The target is the head-tail adaptor protein from Paenibacillus.

Target sequence: MWKPGVQQFSTQIRVQHRQETKVNGAPDISYVDADIPLGLCNWKGRGGSESVTAGTVVVADTAELTMWYRPDITEKTRMLLHDDVKLPYEVTNVENVEMRNQFMIVKVKRVVNG

Starting antibody Fv, numbered sequentially along each chain: VH: QVQLQESGPGLVKPSETLSLTCTVSGFSVSDNEWHWVRQAPGKGLEWLGVIFYEGQTVYNTPFTSRLTISVDTSKNQFSLKLSSVTAADTAVYYCARSGKGALAHWGQGTLVTVSS VL: EIVLTQSPDFQSVTPKEKVTITCRASQSIGKYLHWYQQKPDQSPKLLIKHASILESGIPSRFSGSGSGTDFTLTINSLEAEDAATYYCQQNARLLLTFGQGTKLEIK

Computed backbone of the complex, before any changes:
């Protein structure tokens, strides 16, 4: 049975969910706070070197979050690191650890456009 | 309709543990985040802490060594324990529920006096 | 820790006047500021959430504005029942904090 070190859940995030509407017939995407907007997680950055000598450069900042299970977090969710609107990380994958509804692993990405 | 009601002893001796319970109706205690806030006589509001997610807690800095917030889902209650109390802990204690980050629902408050 | 500083601490006001209370945050909190009214011997009551959104059931004479660090609660045409202490509170970051309060009395 896998269990994380919950004392490492010390990184504050703001949880927001994507809303899709139409403006003048075109899709419009916005984010609204979750019903429980603040959360704590273990934040492990995975965006090491942004340059690879193999000729492909992807400017991305990725992380893996370990946290208590919340059913509202999906791939339509984003996280603001330390409640900073300039640090939005979109959820790319959600895992309910061992399907036990206790802990989740959430993978997130922020694309830095140059 | 969400309702919150604090209960517990109104008088606590110095050095003992202050223990309060908030009874929740209209919502499951496991569905949201639950706060304790206190107000010393004639003073402002002081946030003590929150319990959210399946038991995760965050406490205000002065209380990290003395405060415990817990949930009893079978009774739909959450509780406060504050150890080693002094006269400075005399206050009205409120339980509260947040909605999208604002404290939208409050109990009526209960005065706890710390005195010999 | 985010410190919220209210002004004034106390104000004696005449009915039907416009009253303005300010709240300043020690660092930017976006719109994550909420206002509460507390009458004597009562629990706090949420008035305004997210700086400017009026809570259901609150009279339209109350309004809020601001973002970032500077916020204002306004009461247009004060009523006698508005005599109370008013608090701001932020939820931009844990730990949550309240302002020190502003007490309004009727002349």
């Amino acid at each position: 049975m896998w269990k994380p070190g919950v004392q490492q859940f010390s990184t504050q995030i703001r949880v927001q969910h994507r809303q899709e509407t139409k403006v003048n017939g075109a899709p419009d995407i916005s984010y609204v706070d979750a019903d429980i907007p603040l959360g704590l997680c273990n934040w492990k950055g995975r965006g090491g070197s942004e340059s690879v000598t193999a000729g492909t450069v992807v400017v991305a900042d990725t992380a893996e979050l370990t946290m208590w299970y919340r059913p509202d977090i999906t791939e339509k969710t984003r996280m603001l690191l330390h409640d900073d609107v300039k640090l939005p990380y979109e959820v790319t994958n959600v895992e309910n650890v061992e399907m036990r509804n206790q802990f989740m692993i959430v993978k997130v990405k922020r694309v830095v456009n140059g | 309709q969400v309702q919150l009601q604090e209960s517990g002893p109104g008088l606590v001796k110095p050095s003992e543990t202050l223990s309060l319970t908030c009874t929740v109706s209209g919502f499951s205690v496991s569905d949201n985040e639950w706060h304790w806030v206190r107000q010393a006589p004639g003073k402002g509001l002081e946030w003590l802490g929150v319990i959210f997610y399946e038991g995760q807690t965050v406490y205000n800095t002065p209380f990290t060594s003395r405060l415990t917030i817990s949930v009893d889902t079978s009774k739909n209650q959450f509780s406060l324990k504050l150890s080693s109390v002094t006269a400075a802990d005399t206050a009205v204690y409120y339980c509260a529920r947040s909605g999208k980050g604002a404290l939208a629902h409050w109990g009526q408050g209960t005065l706890v006096t710390v005195s010999s | 820790e985010i410190v919220l500083t209210q002004s004034p601490d106390f104000q004696s006001v005449t009915p039907k006047e416009k009253v303005t209370i300010t709240c300043r945050a020690s660092q930017s909190i976006g719109k994550y500021l909420h206002w509460y009214q507390q009458k004597p011997d009562q629990s706090p009551k949420l008035l305004i959430k997210h700086a400017s959104i009026l809570e259901s059931g609150i009279p339209s004479r109350f309004s809020g504005s601001g973002s970032g660090t500077d916020f204002t609660l306004t009461i247009n045409s004060l009523e006698a029942e508005d005599a109370a202490t008013y608090y701001c509170q932020q939820n931009a970051r844990l730990l949550l904090t309240f302002g020190q309060g502003t007490k309004l009395e009727i002349k």

Every structure and outcome here comes from computation, not measurement.

In the computational model, does pairing VH Gln56 to Asp with VL Ala92 to Asp tighten or loosen the complex? Gln56, in CDR-H2, rests on target Leu40 and Trp68, while Ala92, in CDR-L3, grazes target Gln12, Arg14, Leu38 and Asp83.

It loosens the modelled complex greatly, leaving no reliable pose, so the starting design remains the incumbent, the best so far. A new carboxylate may be repelled by target Asp83, but this step cannot separate the two mutations.

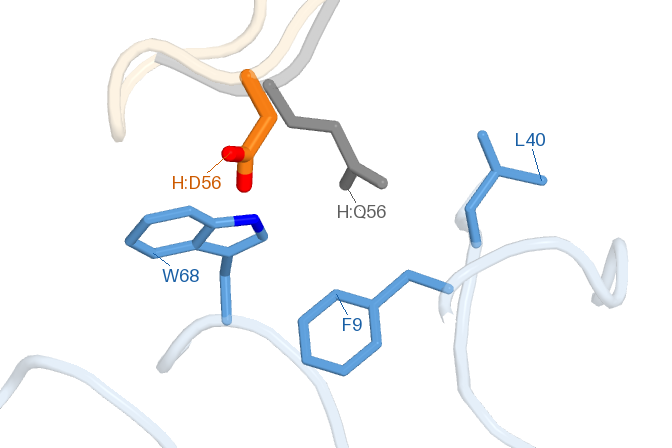
VH Gln56 to Asp, overlaid on the earlier pose, with the old side chain gray, the new one orange and target Phe9, Leu40 and Trp68 blue. Dashes in these pictures mark polar contacts in a single prediction; the text follows the consensus of the predictions, so the two can differ.

How would you characterise the effect of VH Gly55 to Gln, at a CDR-H2 position with no lasting target contact?

Favourable: predicted binding improves, and this variant becomes the incumbent. Gln55 lies against target Trp68, although VH Lys100 loses its salt bridge to target Asp35. The added side chain probably covers aromatic surface that glycine cannot reach.

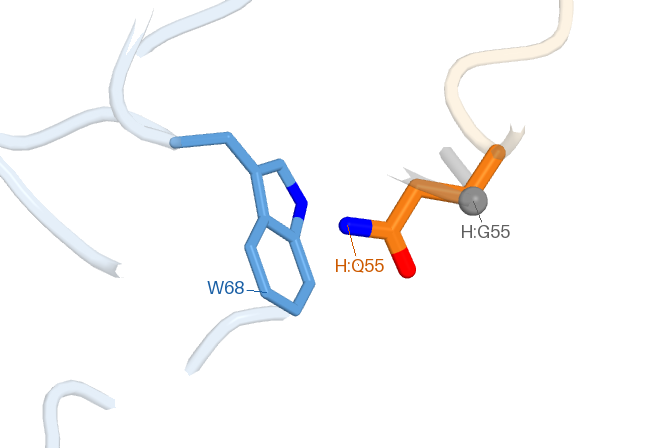
VH Gly55 to Gln, shown with target Trp68.

Does VH Gln55 to Ile, replacing that new contact with target Trp68, favour binding or disfavour it?

The prediction disfavours it, and Gln55 stays. Isoleucine still touches Trp68, and the salt bridge from VH Lys100 to target Asp35 returns, so the contacts do not explain the decline. A flexible, polar side chain may fit better here than a branched hydrocarbon.

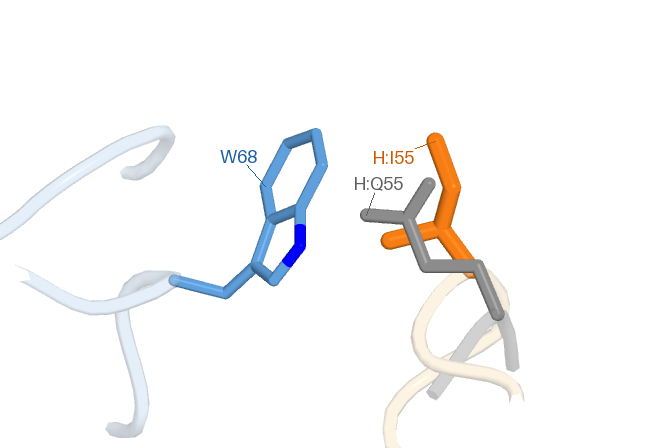
VH Gln55 to Ile, shown with target Trp68.

Is VH Glu33 to Met, together with VL Tyr32 to Leu, likely to strengthen binding? Glu33, in CDR-H1, contacts target Ile36. Tyr32, in CDR-L1, lies against target Arg14 and Asp33 and hydrogen bonds to the latter.

No, the pair is predicted to weaken it and is dropped. Met33 reaches target Leu38 as well as Ile36, but Leu32 keeps only Arg14. Backbone hydrogen bonds from VH Lys100 to target Asp35 and from VL Ala92 to target Arg14 also disappear. The lost polar contacts plausibly outweigh the extra hydrophobic packing.

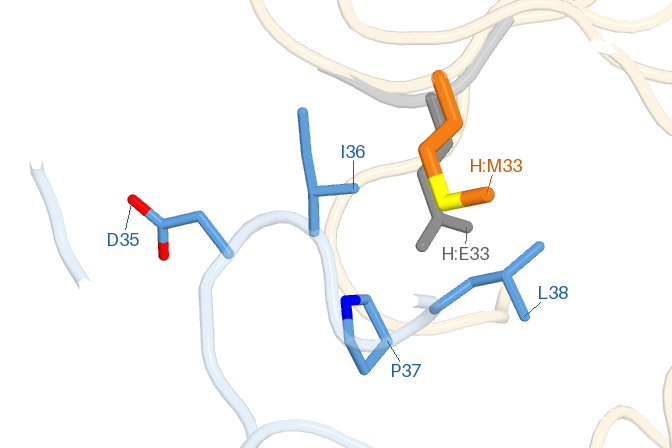
VH Glu33 to Met, with target Asp35, Ile36, Pro37 and Leu38.

True or false: VH Tyr53 to Phe plus VL Ala92 to Leu would boost affinity? In the incumbent, Tyr53 of CDR-H2 touches target Ile36 and Arg70 and hydrogen bonds to Asp72, while the Ala92 backbone bonds to target Arg14.

True, predicted affinity goes up, and both mutations are carried forward. Phe53 gives up the hydrogen bond but adds target Pro71 to its packing partners. Leu92 keeps the backbone bond and extends to target Asp83. Broader surface contact may explain the gain, though neither mutation can be credited alone.

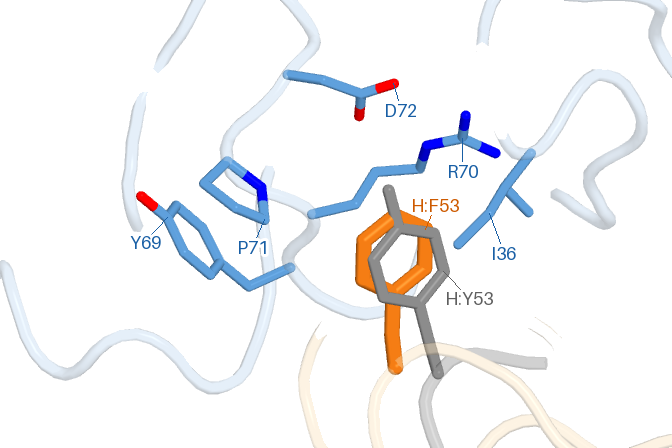
VH Tyr53 to Phe, with target Ile36, Tyr69, Arg70, Pro71 and Asp72.

What happens to affinity when VH Asp31 to Gly, VH Phe52 to Gly and VL Leu92 to Arg are introduced? Asp31 in CDR-H1 brushes target Ile36, Phe52 in CDR-H2 presses against it, and Leu92 contacts target Arg14 and Asp83.

Computed affinity falls sharply, and the incumbent stands. The model finds no dependable arrangement of the complex. Removing the Phe52 ring probably uncovers Ile36, and glycines may make the loops floppier, but the individual effects are unresolved.

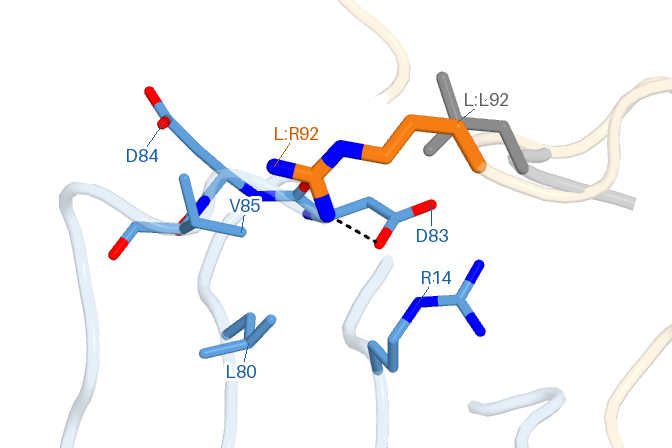
VL Leu92 to Arg, with target Arg14, Leu80, Asp83, Asp84 and Val85.

Does VH Gln56 to Asp, combined with VL Leu92 to Lys, tighten or loosen the modelled complex? Gln56 currently touches target Trp68, and Leu92 meets target Asp83 while its backbone bonds to Arg14.

Neither; predicted binding is about the same, so the incumbent is kept. Asp56 stays on Trp68, and Lys92 retains its predecessor's contacts while adding a salt bridge to Asp83 and a hydrogen bond to that residue's backbone. VH Gln55 gains a bond to the backbone of target Asn101, but VL Tyr32 loses its packing against target Asp33. Gains and losses may cancel. Since Asp56 is tolerated here, VL Asp92 looks the likelier cause of the first step's result, although the backgrounds differ.

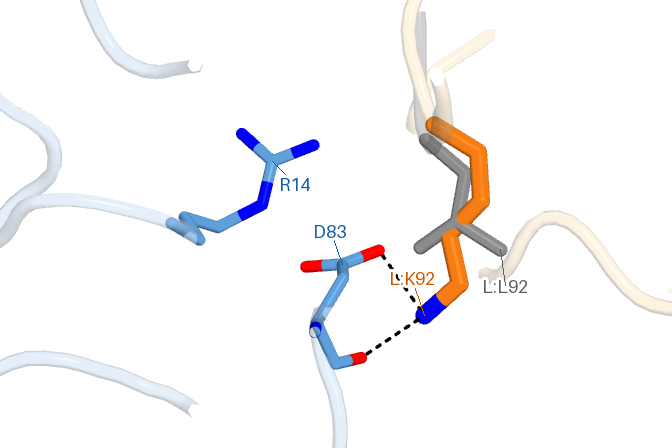
VL Leu92 to Lys, with target Arg14 and Asp83.

How would you characterise the joint effect of VH Phe52 to Ile, VH Phe53 to His and VL Arg93 to Gly? Both rings touch target Ile36, Phe53 also meets Arg70 and Pro71, and Arg93 in CDR-L3 forms a salt bridge with target Asp83.

Very unfavourable: predicted binding suffers badly, no trustworthy pose emerges, and the mutations are discarded. Reducing the hydrophobic cover of Ile36 while deleting a charge pair probably undermines both chains' contacts at once.

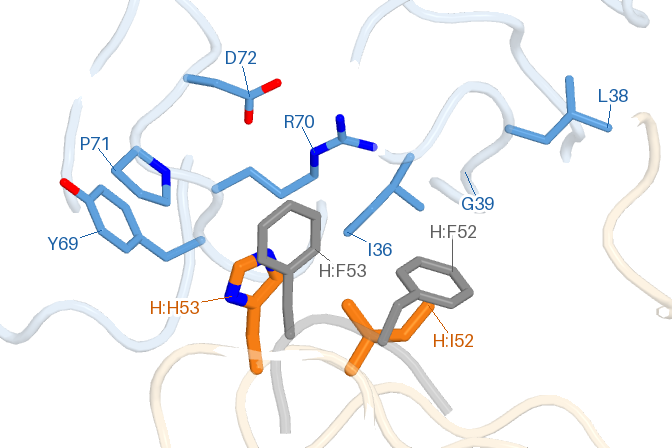
VH Phe53 to His and Phe52 to Ile, with target Ile36, Leu38, Gly39 and Tyr69 through Asp72.

Does VH Phe53 to Met, exchanging the ring on target Ile36, Arg70 and Pro71 for a flexible chain, favour binding or disfavour it?

Neither, the model suggests, and Phe53 remains. Met53 holds Ile36 and Arg70 but misses Pro71, while VH Gln56 picks up target Leu40. A sizeable nonpolar side chain seems sufficient to match phenylalanine here, even without a ring.

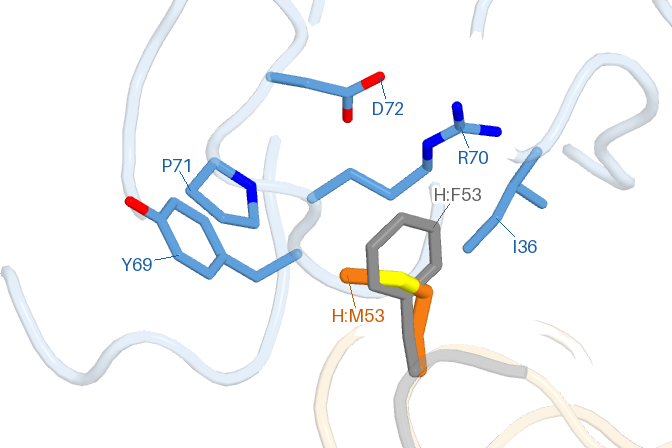
VH Phe53 to Met, with target Ile36, Tyr69, Arg70, Pro71 and Asp72.

Is VH Arg97 to Ser likely to strengthen binding, given that this CDR-H3 arginine has no consistent contact with the target?

No, it is predicted to be about neutral and is not adopted. Serine also makes no regular contact, which probably explains the indifference. Elsewhere VH Phe52 reaches target Gly39 and VH Gln56 reaches target Leu40, without evident benefit.

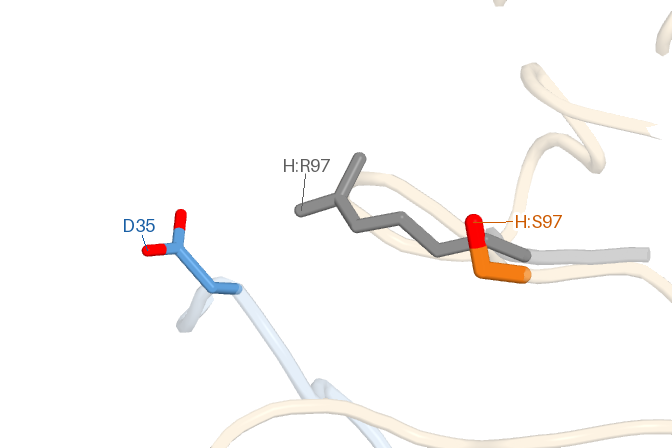
VH Arg97 to Ser, shown with target Asp35.

True or false: VH Phe53 to Asp with VL Asn91 to Trp would raise affinity? Phe53 sits against target Ile36, Arg70 and Pro71, and Asn91 in CDR-L3 hydrogen bonds through its backbone to target Arg14.

False; expected affinity goes far down, and the incumbent is unchanged. The antibody can no longer be placed with confidence. Aspartate is probably a poor substitute for nonpolar packing, even near Arg70, and tryptophan may crowd CDR-L3.

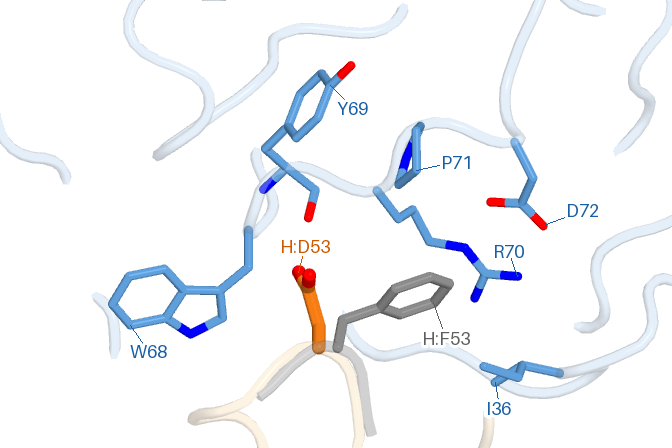
VH Phe53 to Asp, overlaid on the earlier pose, with target Ile36 and Trp68 through Asp72.

What happens to affinity with VH Asp31 to Arg, VH Phe53 to Tyr and VH Val58 to Tyr? Asp31 only skims target Ile36, Phe53 contacts Ile36, Arg70 and Pro71, and Val58 in CDR-H2 scarcely reaches target Leu40.

Predicted affinity rises, and all three enter the incumbent. Arg31 rests on target Pro71, Tyr53 keeps the ring's contacts and restores the hydrogen bond to target Asp72, and Tyr58 settles against Leu40. VH Phe52 also gains target Gly39, and VH Gln56 gains Leu40. Longer side chains probably fill gaps around the existing contacts, though each mutation's share is unknown.

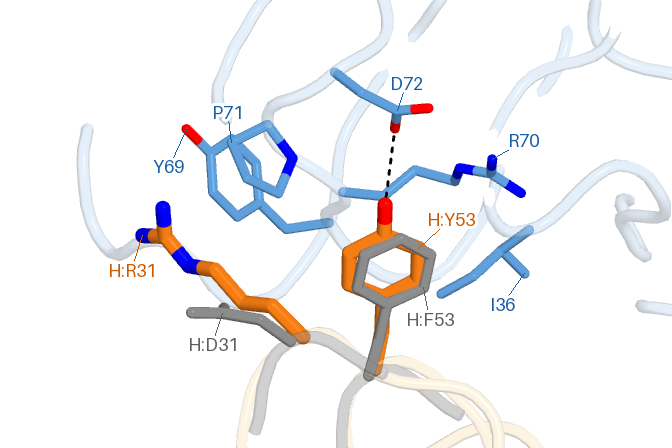
VH Phe53 to Tyr and Asp31 to Arg, with target Ile36 and Tyr69 through Asp72.

Do VH Phe52 to Leu, VH Gln56 to Tyr and VL Asn91 to Val tighten or loosen the computed complex? Phe52 covers target Ile36 and Gly39, Gln56 spans target Leu40 and Trp68, and the Asn91 backbone bonds to target Arg14.

They loosen it severely in the model, which settles on no convincing pose, and none is kept. Leucine may underfill the space of Phe52, tyrosine may be too bulky, or valine may distort its loop. This step cannot tell these possibilities apart.

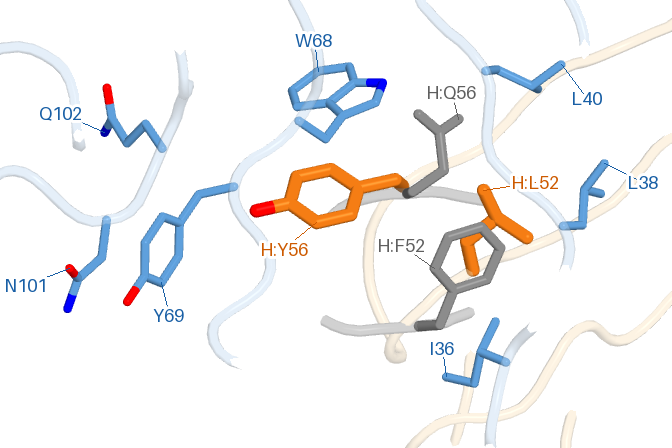
VH Gln56 to Tyr and Phe52 to Leu, with target residues including Ile36, Leu38, Leu40 and Trp68.

How would you describe the effect of VH Gln55 to Ser, VH Gln56 to Leu and VH Tyr58 to Asn? Gln55 touches target Trp68, Tyr58 touches target Leu40, and Gln56 touches both.

Strongly unfavourable: modelled binding suffers, and the incumbent holds. The pose is too uncertain to assign new contacts. Shortening residues 55 and 58 while altering 56 probably strips away much of the cover over Leu40 and Trp68.

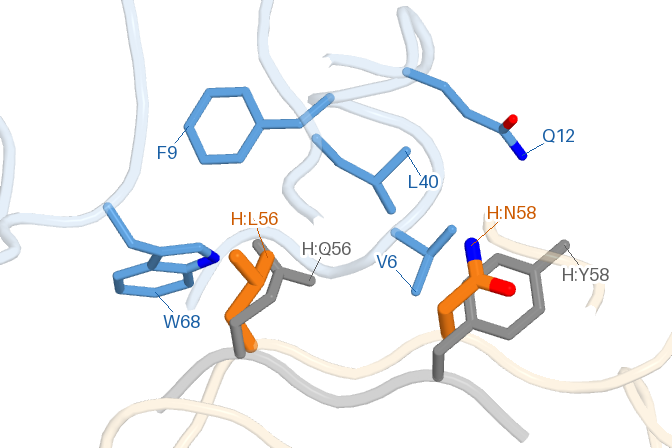
VH Gln56 to Leu and Tyr58 to Asn, with target Val6, Phe9, Gln12, Leu40 and Trp68.

Does VL Asn91 to Phe favour binding or disfavour it, when the asparagine engages target Arg14 through its backbone?

It disfavours predicted binding, so Asn91 is retained. Phe91 makes the same hydrogen bond, leaving the loss unexplained by contacts. Asparagine may help shape the loop in a way that hydrophobic residues cannot, which would also fit the variants carrying tryptophan and valine.

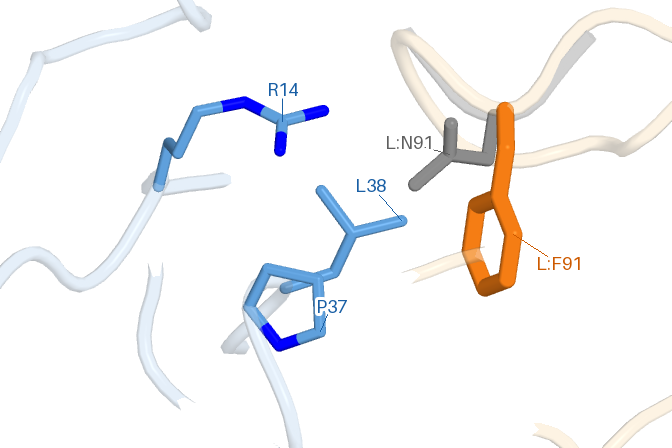
VL Asn91 to Phe, with target Arg14, Pro37 and Leu38.

Are VH Arg31 to Ser and VH Tyr58 to Leu likely to strengthen binding? Arg31 leans on target Pro71, and Tyr58 on target Leu40.

No, they are expected to weaken it greatly and are set aside. Ser31 merely grazes target Ile36, and Leu58 has no stable contact. VH Phe52 also loses target Gly39, and VH Gln56 loses Leu40. Reach appears to matter, since leucine is hydrophobic yet fails to replace the tyrosine contact.

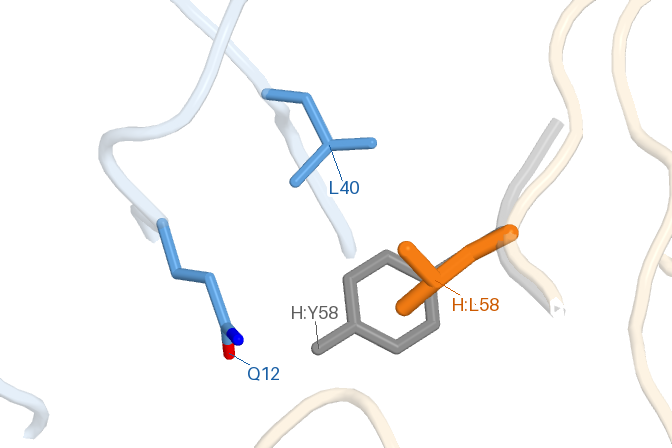
VH Tyr58 to Leu, with target Gln12 and Leu40.

True or false: VH Lys100 to His plus VH Gly101 to Trp, both in CDR-H3, would boost affinity? Lys100 hydrogen bonds to the backbone of target Asp33 and lies against Asp35, sharing a backbone-to-backbone bond with it. Gly101 lightly touches target Pro37.

False; computed affinity drops steeply, and the incumbent stays. His100 still touches Asp35 but trades both hydrogen bonds for one to the backbone of target Ala34. Trp101 spreads over target Ile36, Pro37 and Leu38, yet VH Arg31 and Tyr53 lose target Pro71, and VH Gln56 loses target Leu40. The added bulk may shift the antibody, compounding the loss of the lysine's bonds.

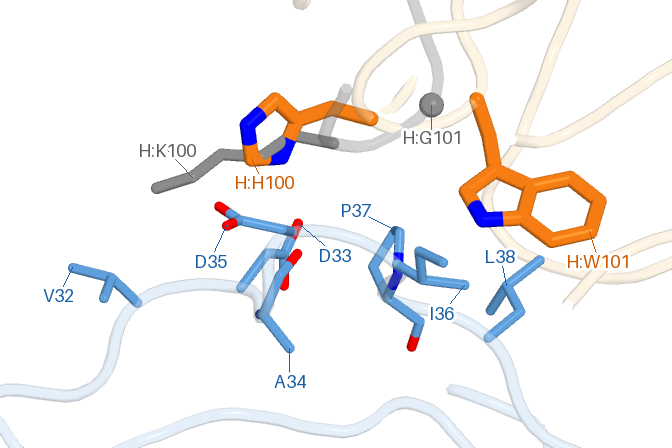
VH Lys100 to His and Gly101 to Trp, with target Val32 through Leu38.

What happens to affinity when VH Gln56 to Leu is introduced alone, where glutamine contacts target Leu40 and Trp68?

Predicted affinity falls, and Gln56 is kept. Leucine touches the same residues and VH Tyr53 gains a hydrogen bond to target Arg70, but Tyr53 loses target Pro71 and VH Phe52 loses target Gly39. Leucine's shape may unsettle its CDR-H2 neighbours, even though its chemistry appears to suit this nonpolar patch.

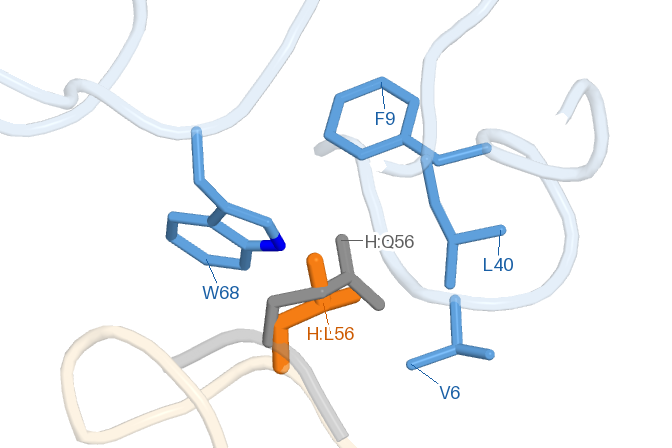
VH Gln56 to Leu, with target Val6, Phe9, Leu40 and Trp68.

Which design ranks highest overall?

It is the incumbent carrying VH Asp31 to Arg, VH Gly55 to Gln, VH Val58 to Tyr and VL Ala92 to Leu, with VH position 53 back at its original tyrosine. It is predicted to bind far better than the start, with a confidently modelled interface.

Its sequence: VH: QVQLQESGPGLVKPSETLSLTCTVSGFSVSRNEWHWVRQAPGKGLEWLGVIFYEQQTYYNTPFTSRLTISVDTSKNQFSLKLSSVTAADTAVYYCARSGKGALAHWGQGTLVTVSS VL: EIVLTQSPDFQSVTPKEKVTITCRASQSIGKYLHWYQQKPDQSPKLLIKHASILESGIPSRFSGSGSGTDFTLTINSLEAEDAATYYCQQNLRLLLTFGQGTKLEIK

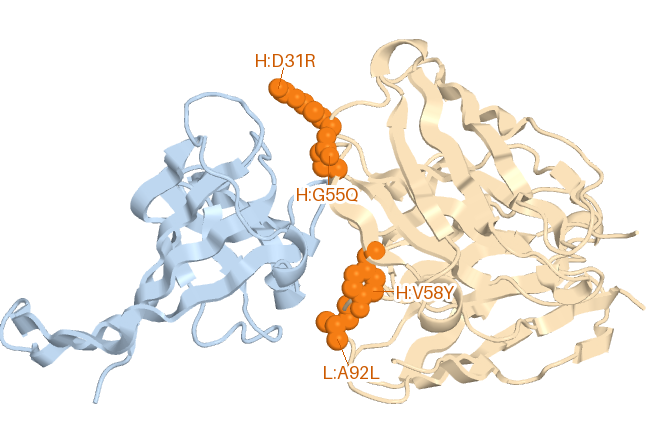
The whole final complex, with the target pale blue, the binder pale orange and side chains that differ from the start as orange spheres.

What does this target want from a binder?

The predictions favour broad coverage of target Ile36, Leu40, Trp68 and Pro71 by VH. That means Phe52 and a large side chain at 53 against Ile36, with Glu33 alongside; tyrosine, phenylalanine and methionine all serve at 53. Glutamines at VH 55 and 56 suit Trp68 better than isoleucine and leucine respectively, while the long Arg31 and Tyr58, supported as a pair, reach Pro71 and Leu40.

For the polar contacts, they favour VH Lys100 bonding to the target backbone at Asp33 and Asp35, and VL Tyr32 bonding to target Asp33. The backbones of VL Asn91 and Leu92 hold target Arg14, and that of VL Leu94 holds target Gln12. Target Asp83 pairs with VL Arg93 and accepts leucine or lysine at VL 92.

They argue against phenylalanine at VL 91. Less certainly, because these mutations come in combinations, they also discourage an acid at VL 92 or VH 53, smaller residues at VH 31, 52 and 58, and bulky rings at VH 100 and 101. Extra hydrophobic contact is not predicted to pay when it comes at the expense of the surrounding packing and backbone hydrogen bonds.